Q: What chemical problem does this site pose for a binder?

A: The target is an Arc-like DNA binding domain-containing protein from Lactobacillaceae, and the site spans several strands and adjoining loops. Leucines and tyrosines lie among amides, charged side chains and exposed backbone, so a binder has to cover greasy patches while finding partners for the polar groups it buries. All structures and binding outcomes here are computed predictions, not measurements.

Q: The target sequence is: MAEDKKKFLLRLDQDLYDHLSETAQQKNRSINAHIEHILEESVKGKSFEQRQITGQVVNGKDIDQNTGLVQVRGIYYRYLTSDNSLAEEAAQYAIVDAVGNILTLRKI

The starting binder, a nanobody, is: QVQLVESGGGVVQPGRSLRLSCAASGFTSSIDIMGWYRQAPGKQRELVARIQLDLGRTNYADSVKGRFTISRDNSKNTMYLQMNSLKPEDTAVYYCAAVTYKSLPNPEIHWGQGTQVTVSS

Structure prediction before any mutation:
């Protein structure tokens, strides 16, 4: 019978394994099932988080046009402006799109 | 040692053109952004043109839109600023800058020494 799951050896630091084993027990999961669940959520969750960021407003003070980065809730993203203008410190910008780690900002 | 060397500055009459060059050398990682800044006497340094090299996106200050064009040659070692229809208010020292993201969240910015552009009758 063909195997329905890929098998490989995963080596973990003991402290990490102990944390995972403890949380697996709290959720009544085997260690393998718990790790698989965490990995599935990690793979799925980035698209959802990107959708939640659209519509937020950033202050121009949080945009560093010299480095091309904007900080949103402690996370650094690259940015584009929708009209290709340079960012202004005194302005506010709406996040109108997010693709990967790149935000598209529109001056309000 | 990382170096950015500007050239092409000079004295020109209003309405004329100049092309600035910025030669980059000594970088061990990809340059992610290159830009041209200028500083007029008594004013703060301002970004006038920027290119995000991996995204192919350019940005311009409103004061130079339609007159200045930033570009890079195919070797990716030299960036240019084509300045057309120059005005006296474009008089400034122009600086090249390069940004690498190797050290996020603290990207590195490297500056050139500057080249003087003077637009006068």
């Amino acid at each position: 019978m063909a195997e329905d799951k890929k098998k490989f050896l995963l080596r973990l630091d003991q402290d990490l394994y102990d944390h995972l084993s403890e949380t697996a027990q709290q959720k009544n999961r085997s260690i393998n099932a718990h790790i698989e669940h965490i990995l599935e959520e990690s793979v799925k969750g980035k698209s959802f988080e990107q959708r939640q960021i659209t519509g937020q407003v950033v202050n121009g003070k949080d945009i560093d046009q010299n480095t091309g980065l904007v900080q949103v809730r402690g996370i650094y993203y690259r940015y584009l402006t929708s009209d290709n203008s340079l960012a202004e410190e005194a302005a506010q910008y709406a996040i109108v799109d997010a693709v990967g780690n790149i935000l598209t900002l529109r001056k309000i | 040692q990382v170096q950015l060397v500007e050239s092409g500055g000079g004295v020109v009459q209003p309405g004329r053109s100049l092309r600035l060059s910025c030669a980059a050398s000594g970088f061990t990682s990809s340059i992610d952004i290159m830009g041209w800044y200028r500083q007029a006497p008594g004013k703060q340094r301002e970004l006038v043109a920027r290119i995000q090299l991996d995204l192919g996106r350019t940005n311009y200050a409103d004061s130079v839109k339609g007159r200045f064009t930033i570009s890079r040659d195919n070797s990716k070692n030299t960036m240019y600023l084509q300045m057309n229809s120059l005005k006296p208010e474009d008089t400034a020292v122009y600086y090249c800058a390069a940004v690498t993201y190797k050290s996020l969240p603290n990207p590195e910015i490297h500056w050139g020494q500057g080249t003087q552009v003077t637009v006068s009758s």

How do they meet?

A: With each chain numbered sequentially, not by an antibody scheme, the binder's CDR2 loop lies along the target from Arg78 to Leu86. CDR3 covers target Thr67, Leu69 and Tyr76, while the binder's framework residues Tyr37 and Leu47 rest against target Asn66 and Gln65, respectively. Each step mutates the working design, the best so far, and is compared with it.

Q: What does V99L do in CDR3?

A: Predicted binding is reduced, so the starting design stays. Binder Val99 only grazes target Asn66 and Thr67, yet with leucine the nanobody cannot be placed reliably. There may be too little room for a longer side chain.

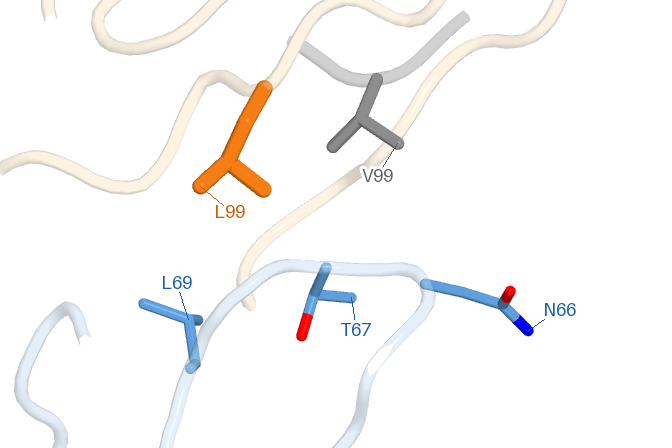
V99L beside target Asn66, Thr67 and Leu69, with the old side chain gray, the new one orange and target residues blue. Throughout, dashed lines are the polar contacts of just the one model drawn; the text counts only contacts that most of the models share.

Q: And R57Q, in CDR2?

A: This mutation is predicted to improve binding, and it enters the working design. Binder Arg57 lies against target Leu80 and hydrogen bonds to Asn84. Glutamine keeps both contacts, packs against Asn84 too, and adds a hydrogen bond to the backbone of target Thr81. A shorter, neutral amide that can both donate and accept seems to suit this polar edge.

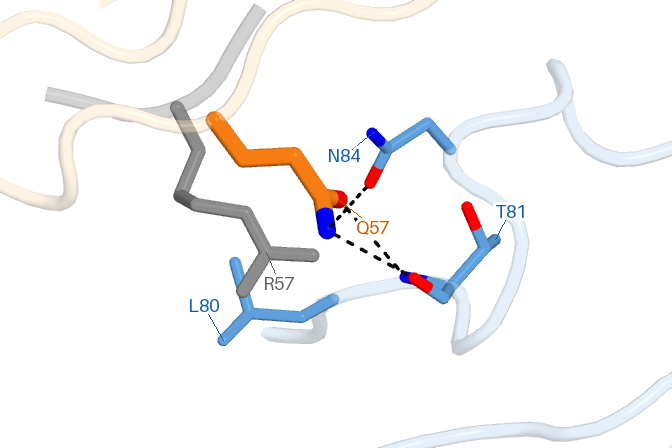
R57Q with target Leu80, Thr81 and Asn84.

Q: What about D32N, in CDR1?

A: Predicted binding is improved, and D32N is carried forward with R57Q. Binder Asp32 has no lasting contact with the target, whereas asparagine brushes target Arg78. Elsewhere, binder Tyr101 gains a hydrogen bond to that arginine. The benefit may therefore be indirect, with removal of a nearby negative charge letting the arginine settle toward the tyrosine.

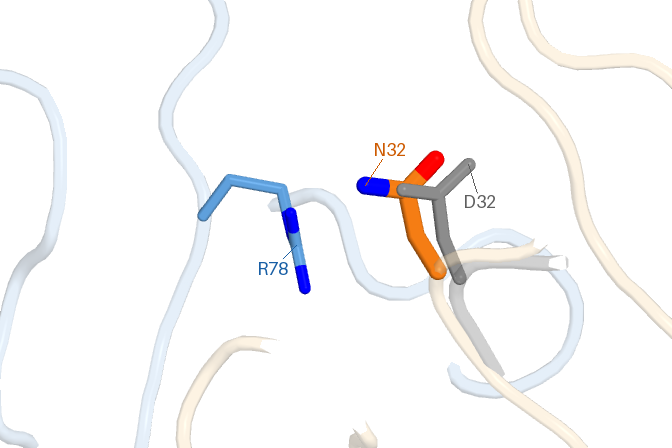
D32N with target Arg78.

Q: How does Q57R fare now that the binder has Asn32?

A: Predicted binding is greatly reduced, so glutamine stays. Arginine still touches target Leu80 and bonds to Asn84, but gives up the Thr81 backbone bond and the packing against Asn84. The bond from binder Tyr101 to target Arg78 also disappears. Asn32 evidently does not make the glutamine dispensable.

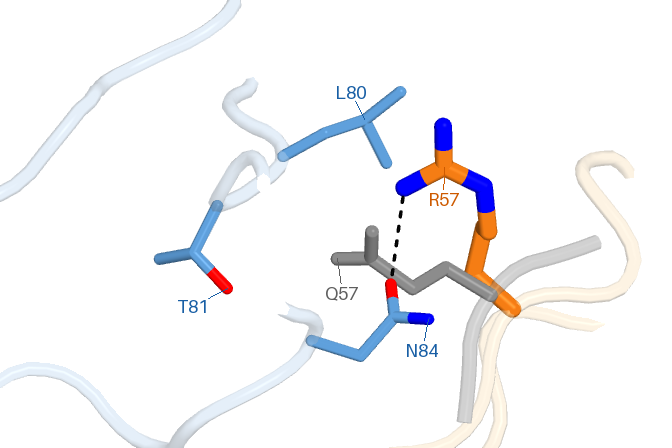
Q57R with target Leu80, Thr81 and Asn84.

Q: What happens with R50Y, in CDR2?

A: It is predicted to impair binding severely and is dropped. Binder Arg50 bridges two parts of the site, hydrogen bonding to the backbone of target Gln65 and to Tyr79. With tyrosine, no dependable complex emerges. A rigid ring with one hydroxyl probably cannot replace a flexible side chain with several donors.

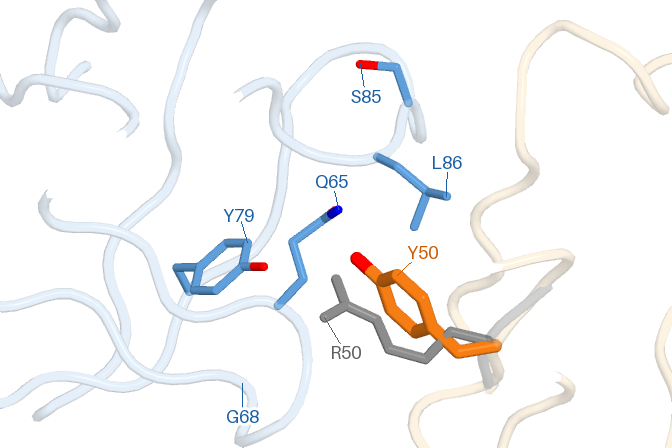
R50Y laid onto the earlier design's pose, near target Gln65, Tyr79 and Leu86.

Q: Suppose the step is Q57R/P107A?

A: Predicted binding is much reduced, and neither mutation is kept. In CDR3, binder Pro107 rests on target Thr67 and Leu69, while the smaller alanine reaches only Thr67. Binder Arg57 retains the bond to the target's Thr81 backbone this time, but stops packing against Asn84. Target Arg78 loses its packing with binder Leu55 and its bond to binder Tyr101, although a backbone bond appears between binder Tyr60 and target Asn84. Since Q57R alone is already very costly, the alanine's share is unclear.

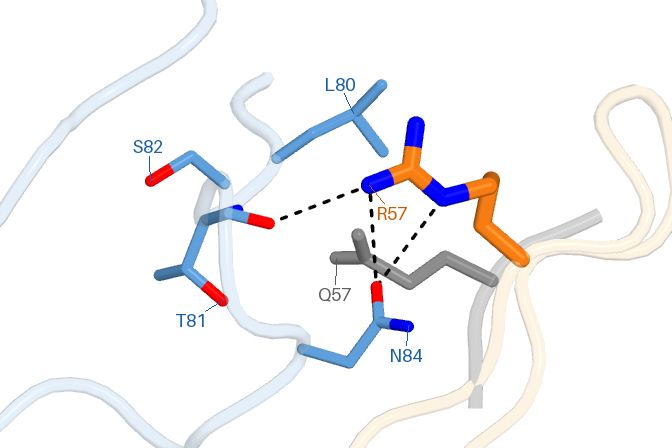
Q57R, from Q57R/P107A, with target Leu80, Thr81, Ser82 and Asn84.

Q: What does N59I do in CDR2?

A: It reduces predicted binding and is set aside. Binder Asn59 hydrogen bonds to the backbone of target Asn84 and packs against Asn84 and Leu86. Isoleucine covers those residues and Ser85 as well, but cannot make the bond, and the link from binder Tyr101 to target Arg78 is lost too. Extra nonpolar contact seems a poor trade for a backbone partner on this loop.

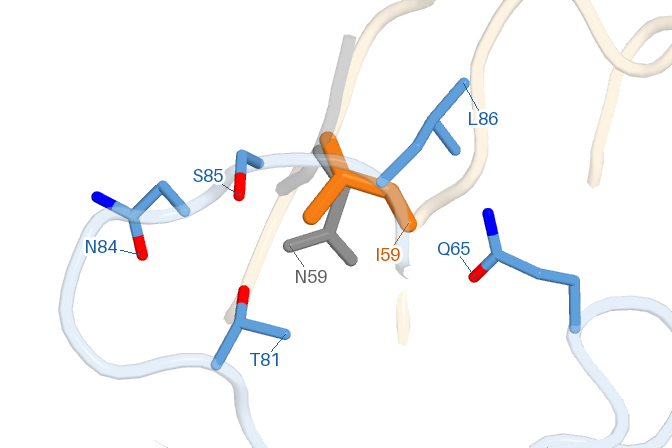
N59I with target Asn84, Ser85 and Leu86.

Q: And N59Y at the same position?

A: Here predicted binding is sharply reduced, so asparagine remains. The variant has no trustworthy placement from which to read new contacts. Tyrosine can hydrogen bond, but its hydroxyl sits much farther out than the amide that meets the target's Asn84 backbone. Both replacements suggest a need for a compact polar group.

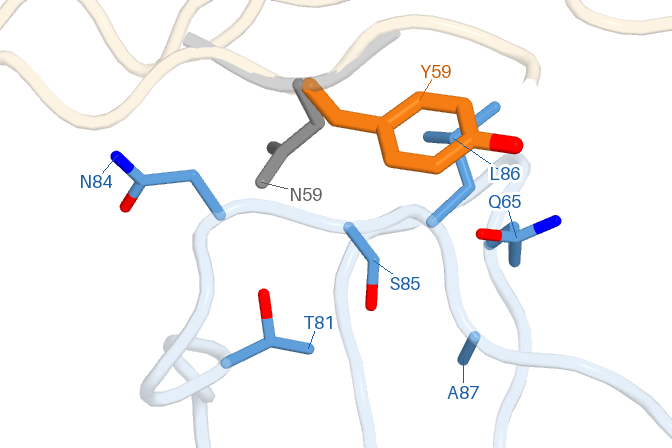
N59Y laid onto the earlier design's pose, near target Asn84, Ser85 and Leu86.

Q: What comes of L55F/Q57R, both in CDR2?

A: The pair is predicted to impair binding strongly and is not adopted. Binder Phe55 touches the same target residues as leucine does: Arg78, Leu80 and Ile102. The losses match those of Q57R alone, including the bond to the target's Thr81 backbone and the one from binder Tyr101 to target Arg78. That mutation could account for the result, leaving phenylalanine's own effect unknown.

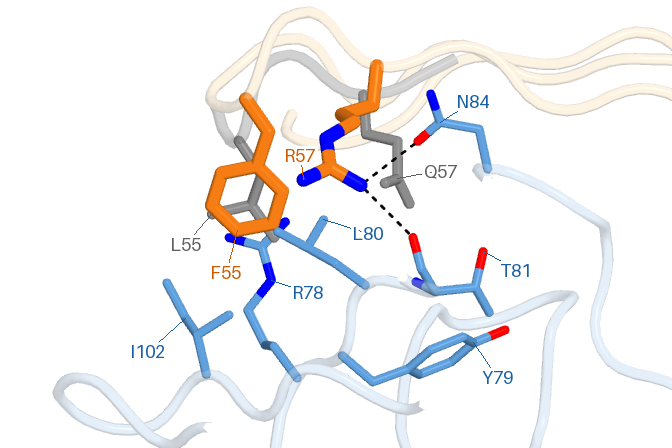
L55F/Q57R with target Arg78, Leu80, Thr81, Asn84 and Ile102.

Q: How about D54Q, in the same loop?

A: Predicted binding is reduced, and the working design keeps aspartate. Binder Asp54 forms a salt bridge with target Arg78, which the neutral glutamine merely skims. Binder Gln52 and Tyr101 also lose their hydrogen bonds to that arginine. The negative charge may hold it in position for these other partners.

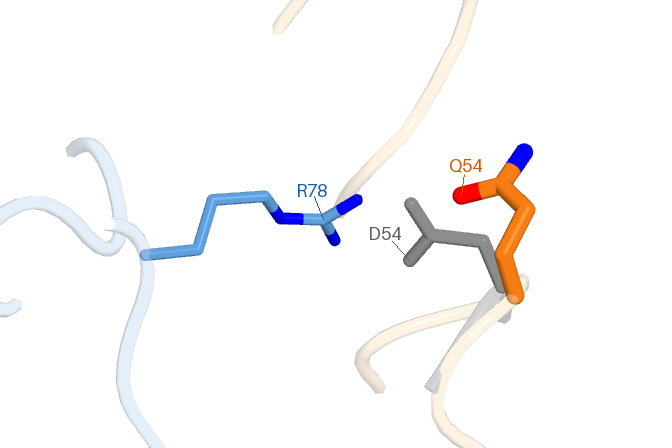
D54Q with target Arg78.

Q: Back in CDR3, what does V99N do?

A: It brings a large reduction in predicted binding, so valine stays. In the working design, binder Val99 packs against target Thr67; with asparagine, the binding geometry is uncertain. Taken with the leucine result, this suggests a snug space that favors a small nonpolar side chain, where an amide might be buried without a partner.

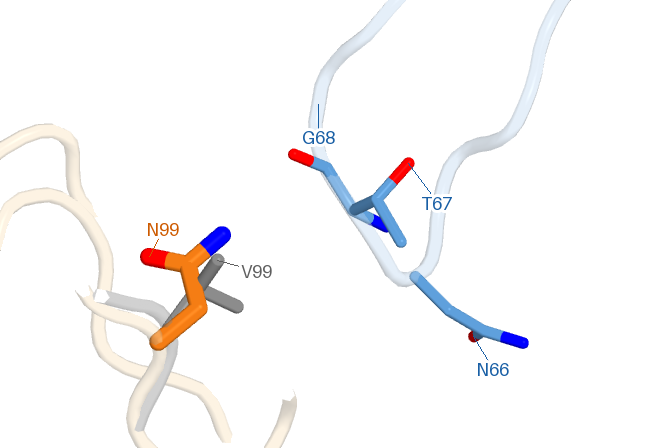
V99N laid onto the earlier design's pose, near target Asn66, Thr67 and Gly68.

Q: What about the CDR2 pair R50Y/T58V?

A: Predicted binding is heavily reduced, and both are discarded. Binder Arg50 bonds to target Tyr79 and the Gln65 backbone, while binder Thr58 hardly reaches target Asn84. The double mutant has no reliable bound arrangement, just as with R50Y alone, so it says little about valine at position 58.

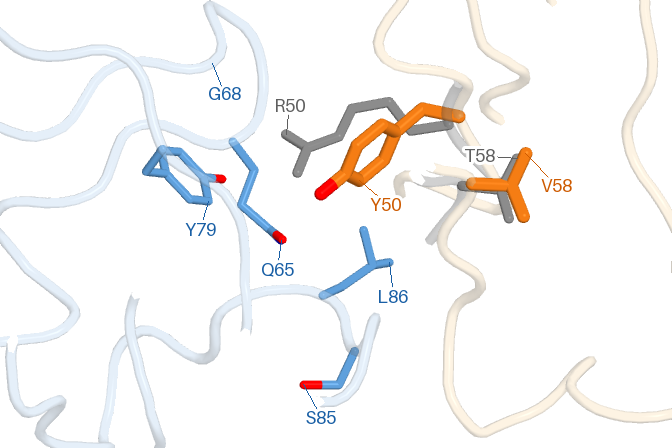
R50Y/T58V laid onto the earlier design's pose, near target Gln65, Tyr79 and Leu86.

Q: And Q57L?

A: Leucine is predicted to impair binding greatly and is not kept. It is close to glutamine in size and might suit target Leu80, but its side chain cannot hydrogen bond to target Thr81 or Asn84. The modelled complex is too uncertain to show what replaces those bonds. With arginine also disfavored, both reach and polarity appear to matter.

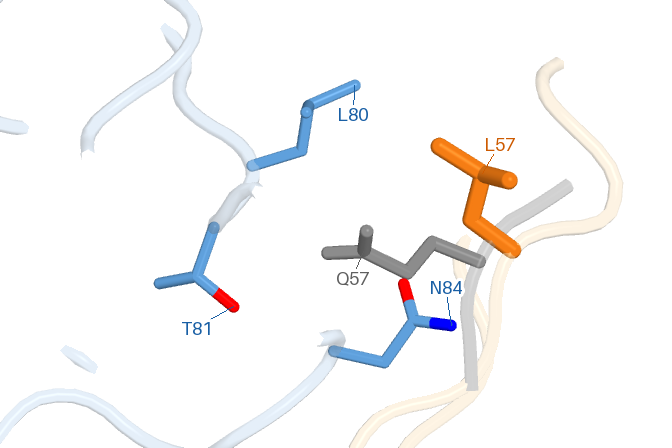
Q57L with target Leu80, Thr81 and Asn84.

Q: What does Q57I/V99T give?

A: Predicted binding is again greatly reduced, leaving the working design as it is. Isoleucine removes the binder amide that bonds to target Thr81 and Asn84, and threonine puts a hydroxyl on the side chain that meets target Thr67. No convincing placement results. Either mutation could be responsible, and this step does not separate them.

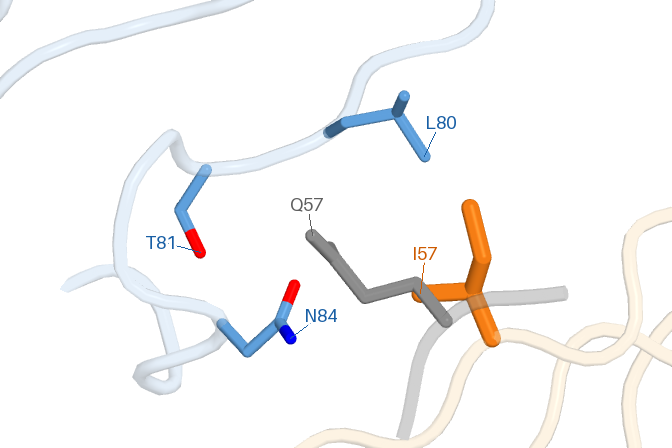
Q57I, from Q57I/V99T, with target Leu80, Thr81 and Asn84.

Q: What does T58I/P105S give?

A: Together they are predicted to improve binding, and both join the working design. In CDR2, binder Ile58 only brushes target Asn84, as threonine does. In CDR3, binder Ser105 lies against target Tyr76, as proline does. The contacts do not explain the gain. Isoleucine might steady the local backbone, or serine might let its loop relax, but neither can be credited alone.

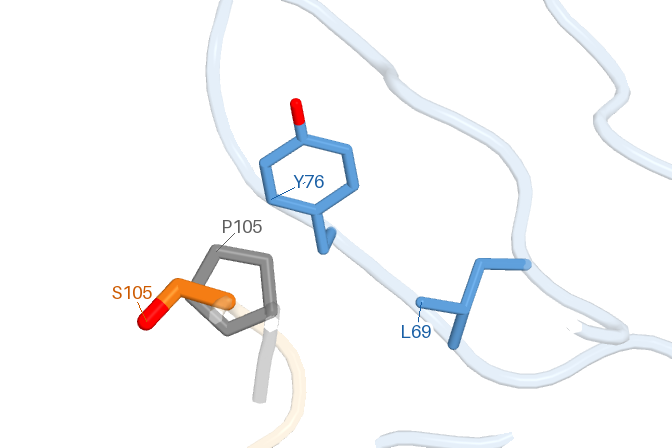
P105S, from T58I/P105S, with target Leu69 and Tyr76.

Q: How does Y101V, in CDR3, turn out?

A: Predicted binding is severely reduced, so tyrosine is retained. Binder Tyr101 packs against target Leu69 and Arg78, and hydrogen bonds to both Arg78 and the Thr67 backbone. Valine makes no persistent contact, and binder Leu104 also loses its packing against target Leu69 and Tyr77. The tyrosine seems to span the site and help seat the neighboring stretch of CDR3.

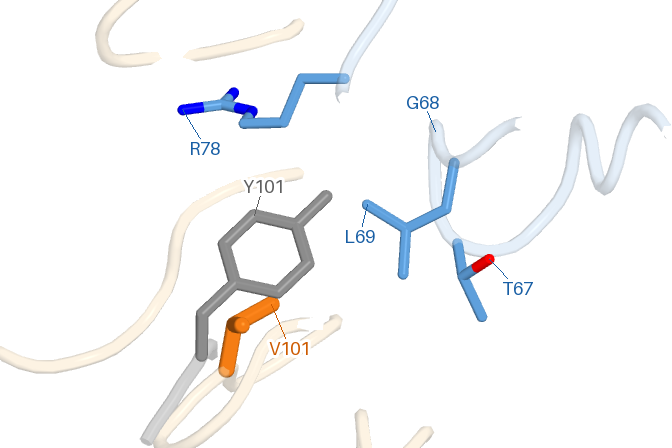
Y101V with target Thr67, Gly68, Leu69 and Arg78.

Q: What about Q52E, in CDR2?

A: It is predicted to impair binding by a wide margin and is rejected. Binder Gln52 hydrogen bonds to target Arg78 and the Tyr79 backbone. Glutamate makes only glancing contact with target Tyr79 and Leu80, and binder Tyr101 loses its bond to Arg78. An acid near arginine might look attractive, but glutamate lacks the amide's donor and may be repelled by binder Asp54.

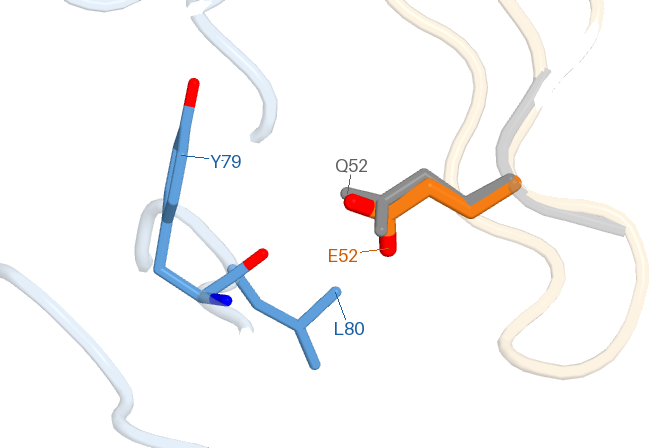
Q52E with target Tyr79 and Leu80, the old binder laid onto the new pose.

Q: And Y101I?

A: Predicted binding is strongly reduced, and tyrosine stays. The isoleucine variant cannot be positioned with confidence. Like valine, it offers a nonpolar surface but lacks the ring and hydroxyl, so it probably cannot connect target Thr67, Leu69 and Arg78 as tyrosine does.

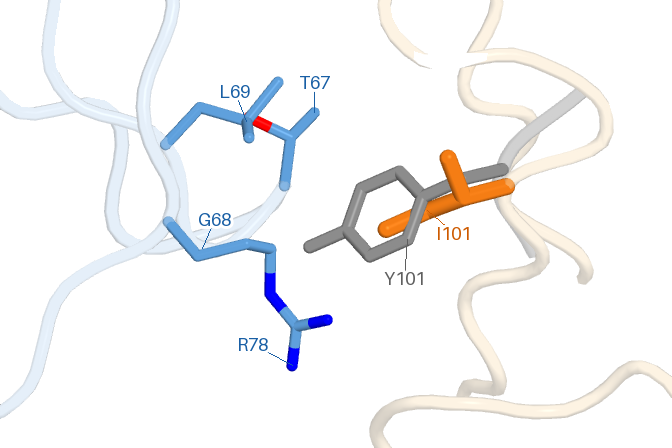
Y101I laid onto the earlier design's pose, near target Thr67, Leu69 and Arg78.

Q: What happens with I33W/Y101W?

A: This pair greatly reduces predicted binding and is not carried forward. Binder Ile33, in CDR1, lightly touches target Thr67, Gly68 and Arg78, around the patch that binder Tyr101 occupies. With two tryptophans, no well-defined complex is predicted. They may crowd the same space, and the tyrosine hydroxyl is gone, but their separate effects are unknown.

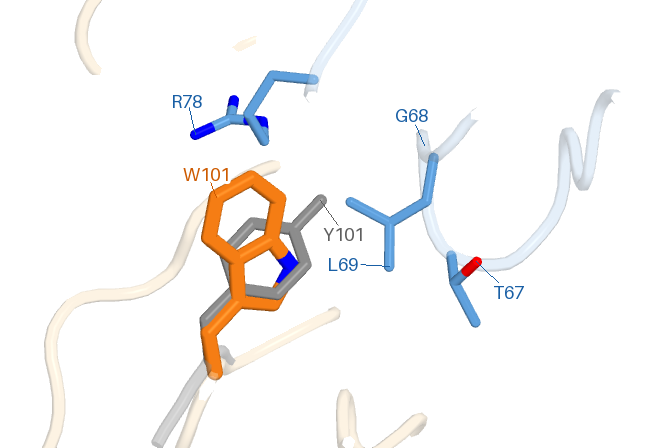
Y101W, from I33W/Y101W, laid onto the earlier design's pose near target Thr67, Leu69 and Arg78.

Q: Where does that leave the design?

A: The best overall carries D32N/R57Q/T58I/P105S. Its predicted binding is greatly improved over the start, with moderate confidence in the modelled interface.

Its sequence is: QVQLVESGGGVVQPGRSLRLSCAASGFTSSINIMGWYRQAPGKQRELVARIQLDLGQINYADSVKGRFTISRDNSKNTMYLQMNSLKPEDTAVYYCAAVTYKSLSNPEIHWGQGTQVTVSS

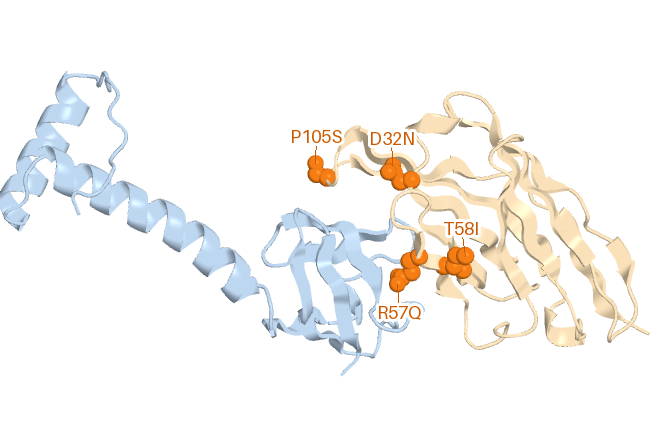
The whole final complex, with the target pale blue, the binder pale orange and the side chains of D32N/R57Q/T58I/P105S as orange spheres.

Q: So what does this target want from a binder?

A: The predictions favor surrounding target Arg78 with complementary binder side chains: an acid at 54, a neutral amide at 52, nonpolar packing at 55 and tyrosine at 101, which also reaches target Thr67 and Leu69. Nearby, asparagine is preferred to aspartate at binder position 32.

They also favor hydrogen bonds to the target's exposed backbone from binder Arg50, Gln57 and Asn59, and a small nonpolar valine at 99. Binder Tyr37, Leu47, Leu104, Pro107 and Ile109 supply further packing, though none is varied alone, and Ile58 and Ser105 are supported only as a pair.

The predictions argue against swapping the binder's backbone-bonding side chains for greasy or aromatic ones, restoring arginine at 57, adding an acid at 52 or removing the one at 54. They likewise disfavor a larger or more polar residue at 99, and a branched aliphatic side chain in place of Tyr101.